Researcher: The target is a winged helix DNA-binding domain-containing protein, possibly just one domain of it: MSSPLTDLDAVIHAPKRLAAMAILAASSGTDFAFLREHLQLSDSDLSKQMSALRAAGYVKVSKSGRGHGSTTTYTITRAGSAAYRRHRQALEALLHGEH

The starting design is a 67-residue minibinder: SWRPSTIYLPADGDSASLREARRVGRSSAELPRRKGAVEAIVRLKPLPPDEDHGPRIRVTVTQYRND

Structure prediction before any mutation:
Amino acid sequence: MSSPLTDLDAVIHAPKRLAAMAILAASSGTDFAFLREHLQLSDSDLSKQMSALRAAGYVKVSKSGRGHGSTTTYTITRAGSAAYRRHRQALEALLHGEH
Amino acid sequence: SWRPSTIYLPADGDSASLREARRVGRSSAELPRRKGAVEAIVRLKPLPPDEDHGPRIRVTVTQYRND
């Protein structure tokens, strides 16, 4: 069994992406504005974080509405949910000492 | 006003789902406001199942300005 450090998911173990995954795992989807406000990120920084999660296959995007009024909705994928759960377990093992 | 922020929460039509939706909306409305925002309004809308989803509650938070 490897150490908990080597079991952490490098994509998820960035503070901004970890927080985004926590929100997405607890939801059936959320839009860009919700994530931006909760994470208090700039538009460009949040977009970069979401692109990384999409590239890993952890988050999918759907569009609702038409034209410039459309809304982007982010949803955790099955792979993302499983990866987040494994990451949480590894992180908890690392942090677990006395409790 | 700014564009609403939206999160969808799973719902099975029980009161626990509604309580969670209210909790999330309240927490979101208490976040630091965008410059100039003076109030936030939370709306909850139960959504029926569709082809891609089971039942959900849509939580929408809208911030408003005076100018």
């Amino acid at each position: 069994m490897s150490s908990p450090l080597t079991d952490l998911d490098a994509v998820i173990h960035a503070p901004k992406r970890l927080a985004a995954m926590a929100i997405l795992a607890a939801s059936s989807g959320t839009d860009f504005a919700f994530l931006r406000e909760h994470l208090q990120l700039s538009d460009s920084d949040l977009s970069k974080q979401m692109s990384a999660l999409r590239a890993a296959g952890y988050v999918k995007v759907s569009k609702s509405g038409r034209g410039h009024g459309s809304t982007t909705t982010y949803t955790i994928t099955r792979a993302g949910s499983a990866a987040y759960r494994r990451h949480r377990q590894a992180l908890e093992a690392l942090l677990h000492g006395e409790h | 006003s700014w564009r609403p922020s939206t999160i969808y929460l799973p719902a099975d039509g029980d009161s626990a789902s509604l309580r969670e939706a209210r909790r999330v909306g309240r927490s979101s409305a208490e976040l630091p406001r965008r410059k100039g925002a003076v109030e936030a309004i939370v709306r909850l809308k139960p959504l029926p199942p569709d082809e891609d989803h089971g039942p959900r509650i849509r939580v929408t938070v809208t911030q408003y300005r005076n100018d």

How does it sit?

Modeller: Its first strand pairs with a target strand, with backbone hydrogen bonds from binder T6 and Y8 to the target's S28 through D31. Binder S5, I7, L9 and P10 cover the target's S27, T30, A33 and F34, while the binder's helix lies against target F34, E37 and H38. All structures and binding changes here are computed, with no measurement to confirm them.

Researcher: With that design as the reference, what does the binder mutation R34K do?

Modeller: R34, in the binder's helix, forms a salt bridge with target E37 and sits near the positive target R36. Predicted binding is essentially unchanged. Lysine stays near R36 but loses the bridge, and a hydrogen bond from binder T6 to target D31 also goes, so neither seems essential. The reference stays.

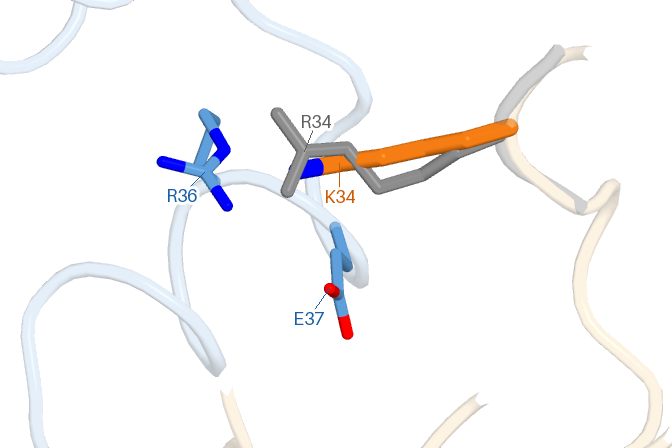
R34K beside target R36 and E37, with the old side chain gray, the new one orange and target residues blue. Each close-up shows one of several predicted models, with close polar atoms joined by dashes; the description keeps to bonds found in a majority of the models.

Researcher: What about L9E, in the first strand?

Modeller: The leucine rests against target S27. Glutamate is predicted to impair binding severely, and no reliable pose emerges. A charge may be costly to shield from water beside the paired strands.

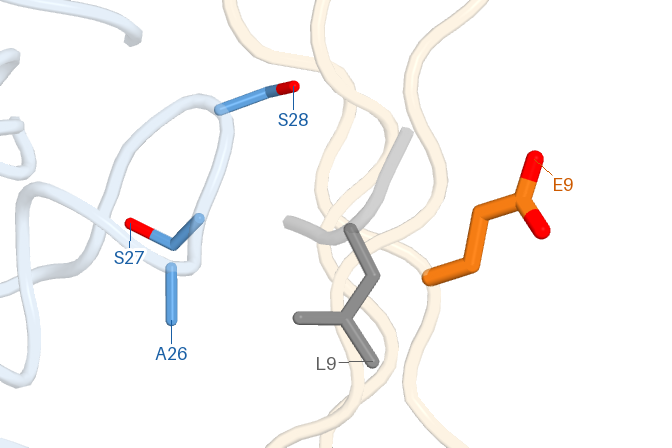
L9E overlaid on the reference pose, with target A26, S27 and S28.

Researcher: And L31H/Q63R?

Modeller: Binder L31 lies against target E37 and H38, and Q63, in the third strand, grazes E37. This design ranks far lower, with no dependable placement. Losing a hydrophobic helix contact could be responsible, but so could the added arginine.

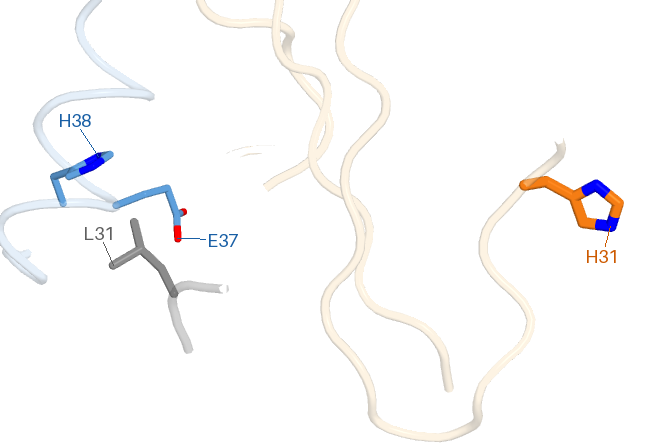
L31H overlaid on the reference pose, with target E37 and H38.

Researcher: How does R3K/R34F fare?

Modeller: Binder R3 has no lasting target contact, while R34 pairs with target E37. The predicted effect is strongly negative, and the pose becomes uncertain. Lysine was tolerated at 34, so an aromatic ring may suit these charged surroundings poorly, though R3K could contribute.

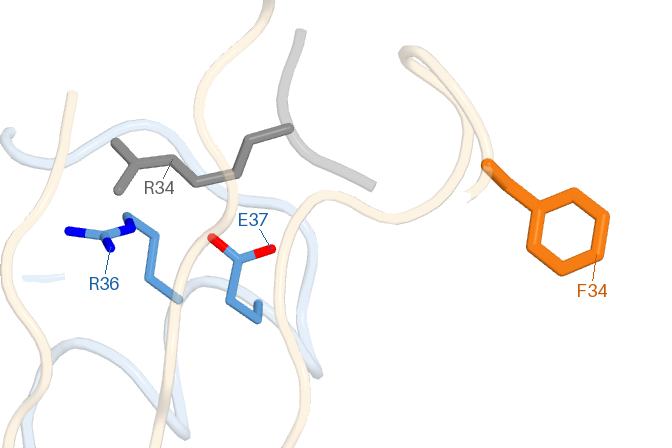
R34F overlaid on the reference pose, with target R36 and E37.

Researcher: What happens with S28T, in the binder's helix?

Modeller: That serine touches target F34. The mutation is predicted to be harmless. Threonine keeps the contact and also meets and hydrogen-bonds to target H38, but without a clear gain it is not carried forward.

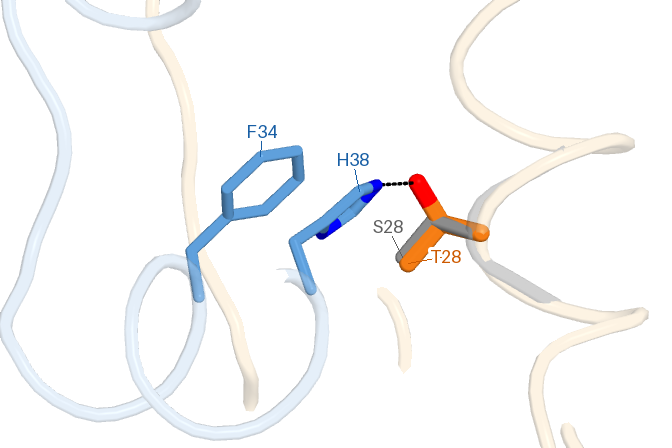
S28T with target F34 and H38.

Researcher: And Y8V?

Modeller: Binder Y8 lies over target S28 and G29 and pairs with their backbone. Valine ranks far lower, leaving no trustworthy pose. It can make the same backbone bonds, so the ring's coverage of this spot probably matters.

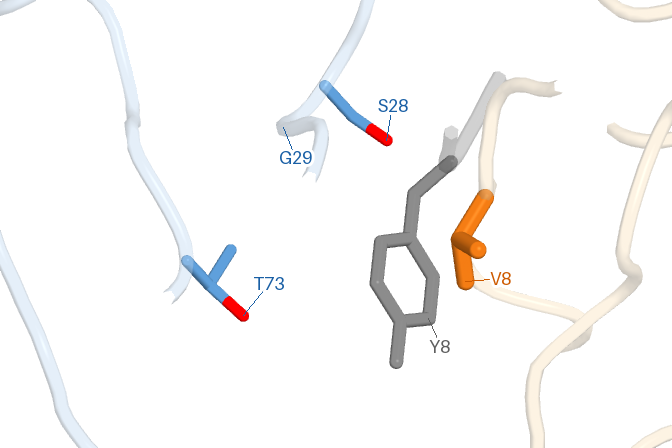
Y8V with target S28, G29 and T73.

Researcher: What does L9W/R34K do?

Modeller: It replaces the leucine on target S27 and the arginine paired with target E37. Predicted binding is sharply reduced, with no settled pose. R34K alone was neutral, which points to tryptophan, perhaps too bulky here.

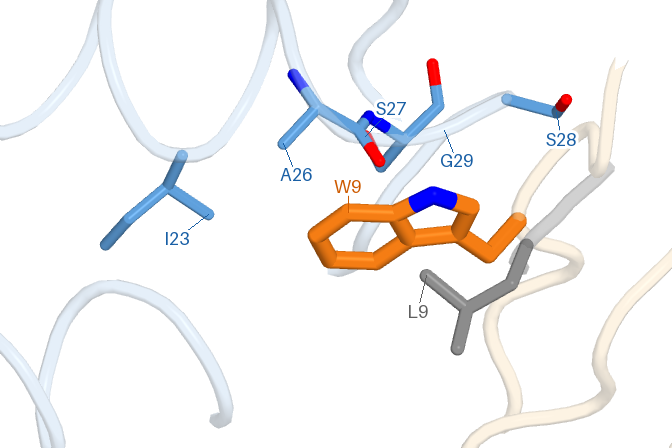
L9W overlaid on the reference pose, with target I23 and A26 through G29.

Researcher: How about L9Q/L31M?

Modeller: These leucines touch target S27 and target E37 and H38, respectively. The pair is predicted to be very harmful, and the binder finds no convincing position. Polar glutamine or flexible methionine might weaken the packing; their effects cannot be separated.

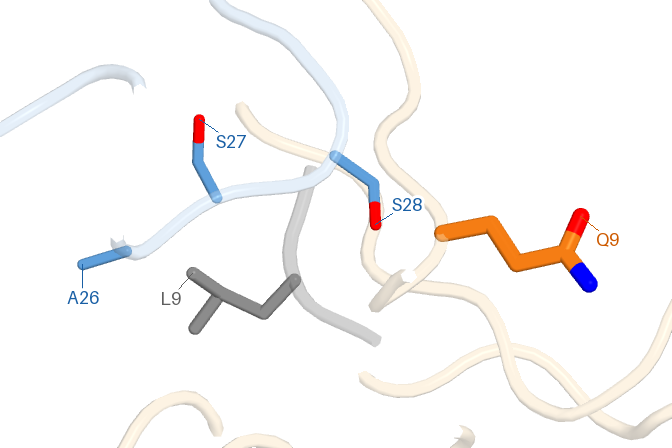
L9Q overlaid on the reference pose, with target A26, S27 and S28.

Researcher: And P4L/L9I?

Modeller: Binder P4 brushes target D31 and A33, and L9 meets target S27. The design ranks far lower and lacks a reliable pose. Isoleucine branches nearer the backbone and may fit badly, or the proline may help shape the strand's start.

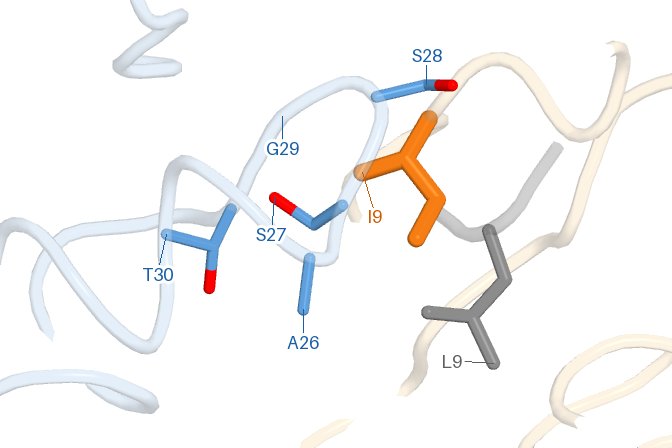
L9I overlaid on the reference pose, with target A26 through T30.

Researcher: What about L9A/P32A?

Modeller: L9 rests on target S27, and P32, in the binder's helix, skims target E37 and Q40. Together they are predicted to improve binding greatly, making this the reference. A9 only grazes target S28, and A32 has no persistent contact. Binder K35 gains a hydrogen bond to the backbone of target E37, while T6 loses one to target D31. Removing proline may steady the helix, although neither mutation is tested alone.

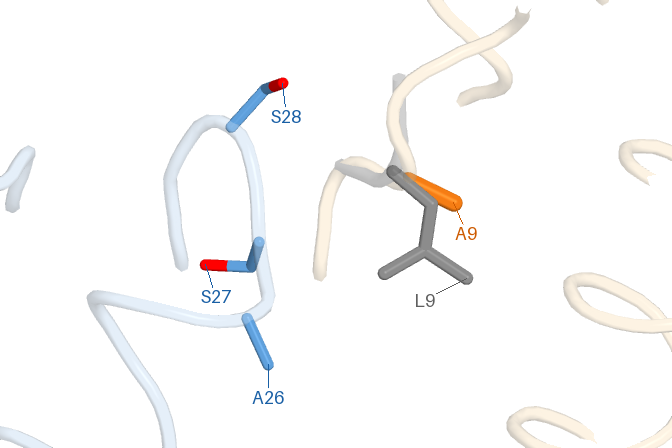
L9A with target A26, S27 and S28.

Researcher: From there, what does I7L/V24I do?

Modeller: Binder I7 sits against target S27, T30 and F34, and V24, in the helix, just reaches F34. Predicted binding is reduced. L7 keeps the same partners and I24 presses on F34. Binder Q63 gains a hydrogen bond to target E37, but K35 gives up its hydrogen bond and salt bridge there for contact with target Q40. Repacking around F34 may shift the helix unfavorably.

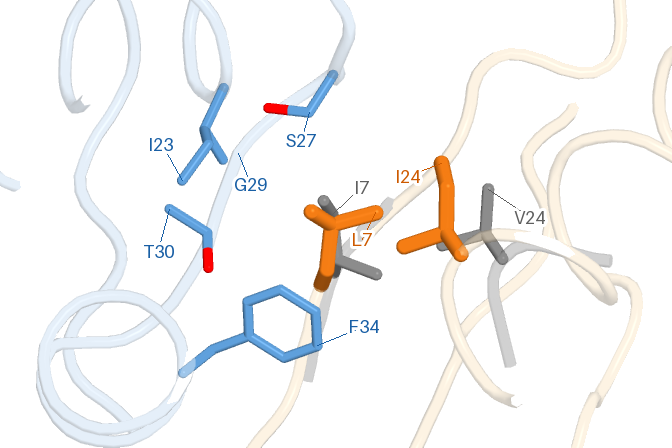
I7L/V24I with target I23, S27, T30 and F34.

Researcher: And S5Y/T6Y?

Modeller: Binder S5 meets target A33 and F34, and T6 hydrogen-bonds with target T30 and D31 through the backbone. The predicted effect is heavily negative, with no credible pose. Two large rings may crowd the strand pairing.

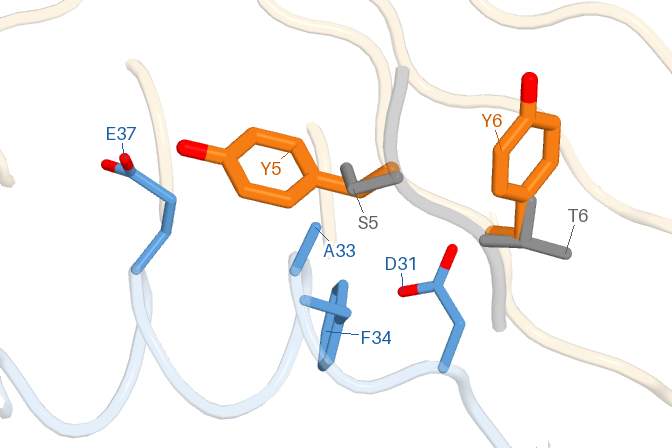
S5Y/T6Y with target D31, A33, F34 and E37.

Researcher: How does I7T/Y8V fare?

Modeller: I7 covers target S27, T30 and F34, and Y8 pairs with target S28 and G29. The design ranks far lower, its placement uncertain. Y8V alone was damaging on the starting design, so threonine's share is unknown.

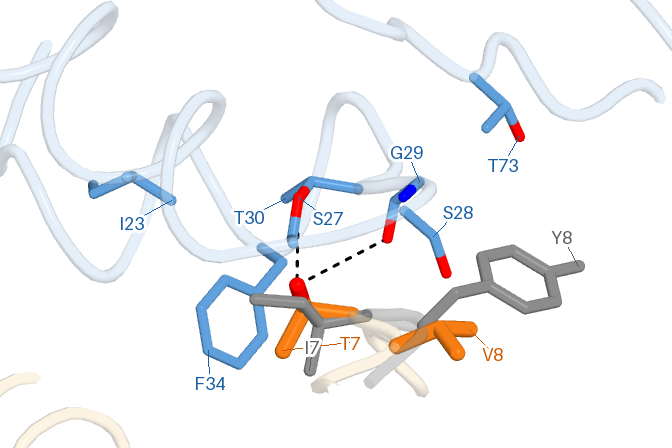
I7T/Y8V with target S27 through T30 and F34.

Researcher: What about K35Q/G54P?

Modeller: Binder K35 has a salt bridge to target E37 and a hydrogen bond to its backbone; G54, in a loop, has no regular target contact. Predicted binding is about the same, so the reference stays. Q35 touches and hydrogen-bonds to target Q40, perhaps offsetting the lost bonds, while P54 also makes no regular contact.

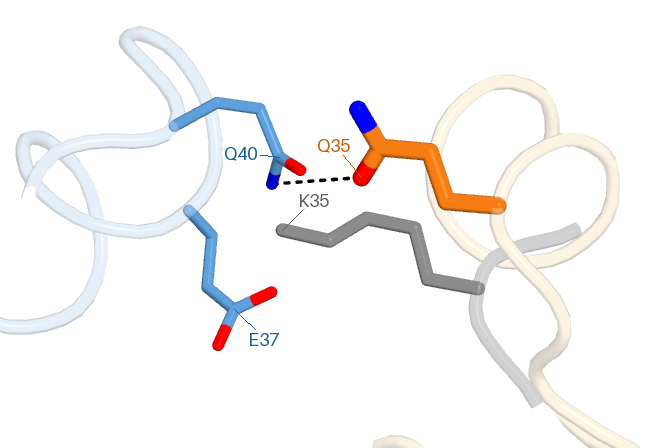
K35Q with target E37 and Q40.

Researcher: And K35N?

Modeller: It replaces the same lysine bonded to target E37. The mutation is predicted to be helpful and becomes the reference. N35 lies against E37 and hydrogen-bonds to it, and binder Q63 now bonds to E37 too. A short amide may fit more snugly than a long, mobile lysine.

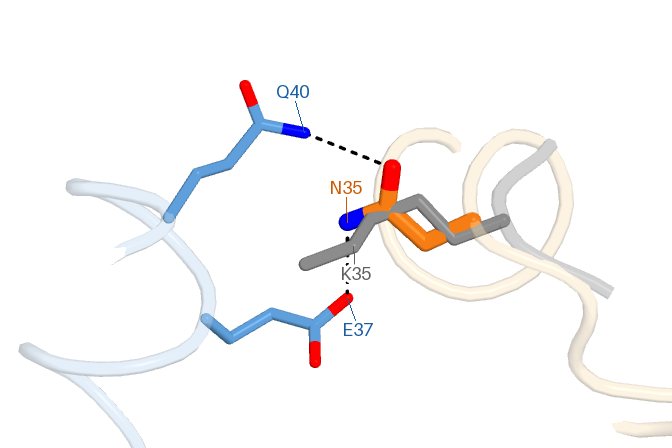
K35N with target E37 and Q40.

Researcher: What does N35Y do?

Modeller: The asparagine touches and hydrogen-bonds to target E37. Tyrosine is predicted to impair binding. It leans on target Q40 instead and makes no hydrogen bond, which lysine, glutamine and asparagine all did here. That may explain the drop.

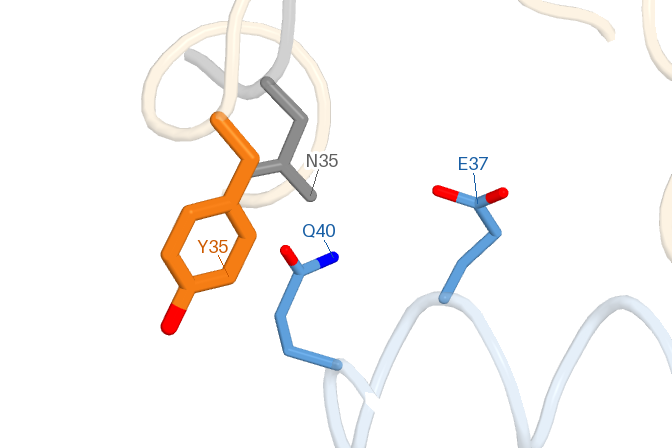
N35Y with target E37 and Q40.

Researcher: How about S28V/Q63K?

Modeller: Binder S28 touches target F34, and Q63 hydrogen-bonds to target E37. Predicted binding is greatly reduced. V28 still meets F34, but K63 contacts E37 without bonding, and binder N35 no longer packs there. Disturbed bonding around E37 may be the cause, or the loss of the hydroxyl that serine and threonine share.

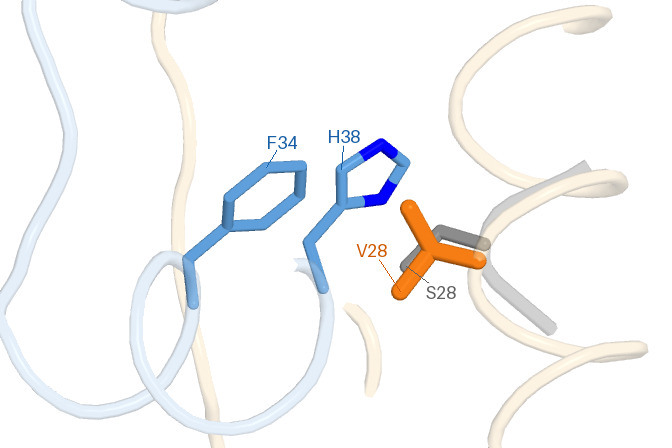
S28V with target F34 and H38.

Researcher: And A9L/E20R?

Modeller: Binder A9 grazes target S28, while E20, in the helix, has no stable target contact. This design ranks higher and becomes the reference. L9 returns to target S27, and R20 hydrogen-bonds to the backbone of target A26, though binder S28 stops packing against target F34. Either new contact could help. Leucine's return also suggests that P32A mattered in the earlier gain.

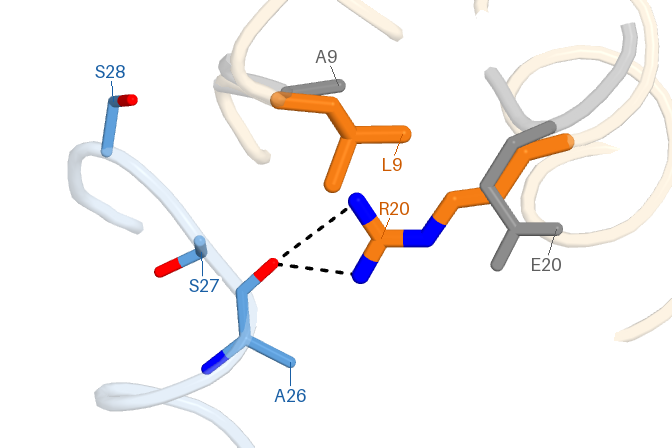
A9L/E20R with target A26, S27 and S28.

Researcher: What happens with S5K/R20L?

Modeller: Binder S5 sits against target A33 and F34, and R20 bonds to target A26. The pair is predicted to be very harmful, yielding no dependable pose. Leucine's side chain cannot make that bond, and lysine may crowd position 5; either could contribute.

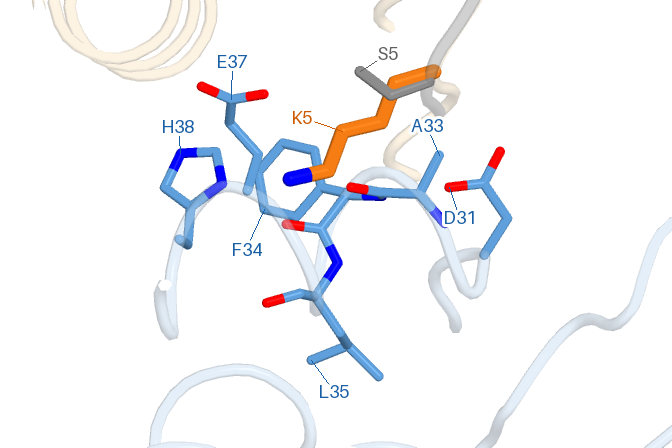
S5K overlaid on the reference pose, with target D31, A33, F34 and E37.

Researcher: Which design is best overall?

Modeller: The one carrying E20R/P32A/K35N, with leucine restored at 9: SWRPSTIYLPADGDSASLRRARRVGRSSAELARRNGAVEAIVRLKPLPPDEDHGPRIRVTVTQYRND

It ranks far higher than the start, and its predicted interface is confident. In this model, binder S28 hydrogen-bonds to target H38, and N35 bonds to both target E37 and Q40.

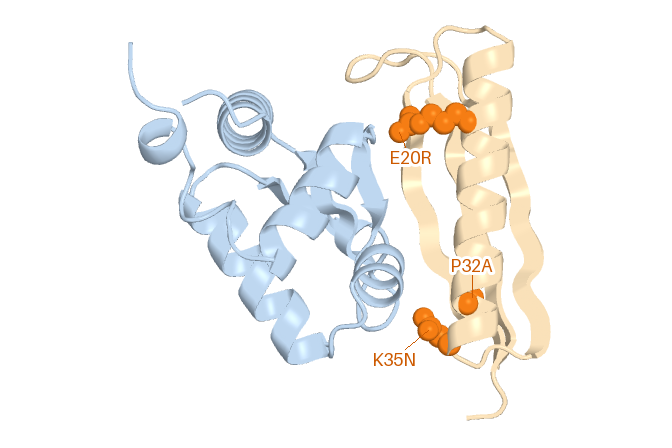
The final complex, with the target pale blue, the binder pale orange and side chains differing from the start as orange spheres.

Researcher: So what does this target want from a binder?

Modeller: The predictions favor a strand paired with target S28 through D31, carrying small residues at binder positions 5 and 6, isoleucine at 7 against target F34, and tyrosine at 8. Position 9 accepts leucine or alanine; designs with charged, polar, bulkier or beta-branched replacements all rank far lower.

In the binder's helix, they favor arginine at 20 reaching the backbone of target A26, a small hydroxyl side chain at 28, leucine at 31 against target E37 and H38, and alanine over proline at 32. Target E37 appears best served by neutral amides, binder N35 and Q63, and a salt bridge to it seems dispensable. The predictions argue against valine at 8, aromatic rings at 34 or 35, bulk at 5 and 6, and positive charge at 63. Many of these preferences come from paired mutations; Y8, N35 and the cost of glutamate at 9 have the most direct support.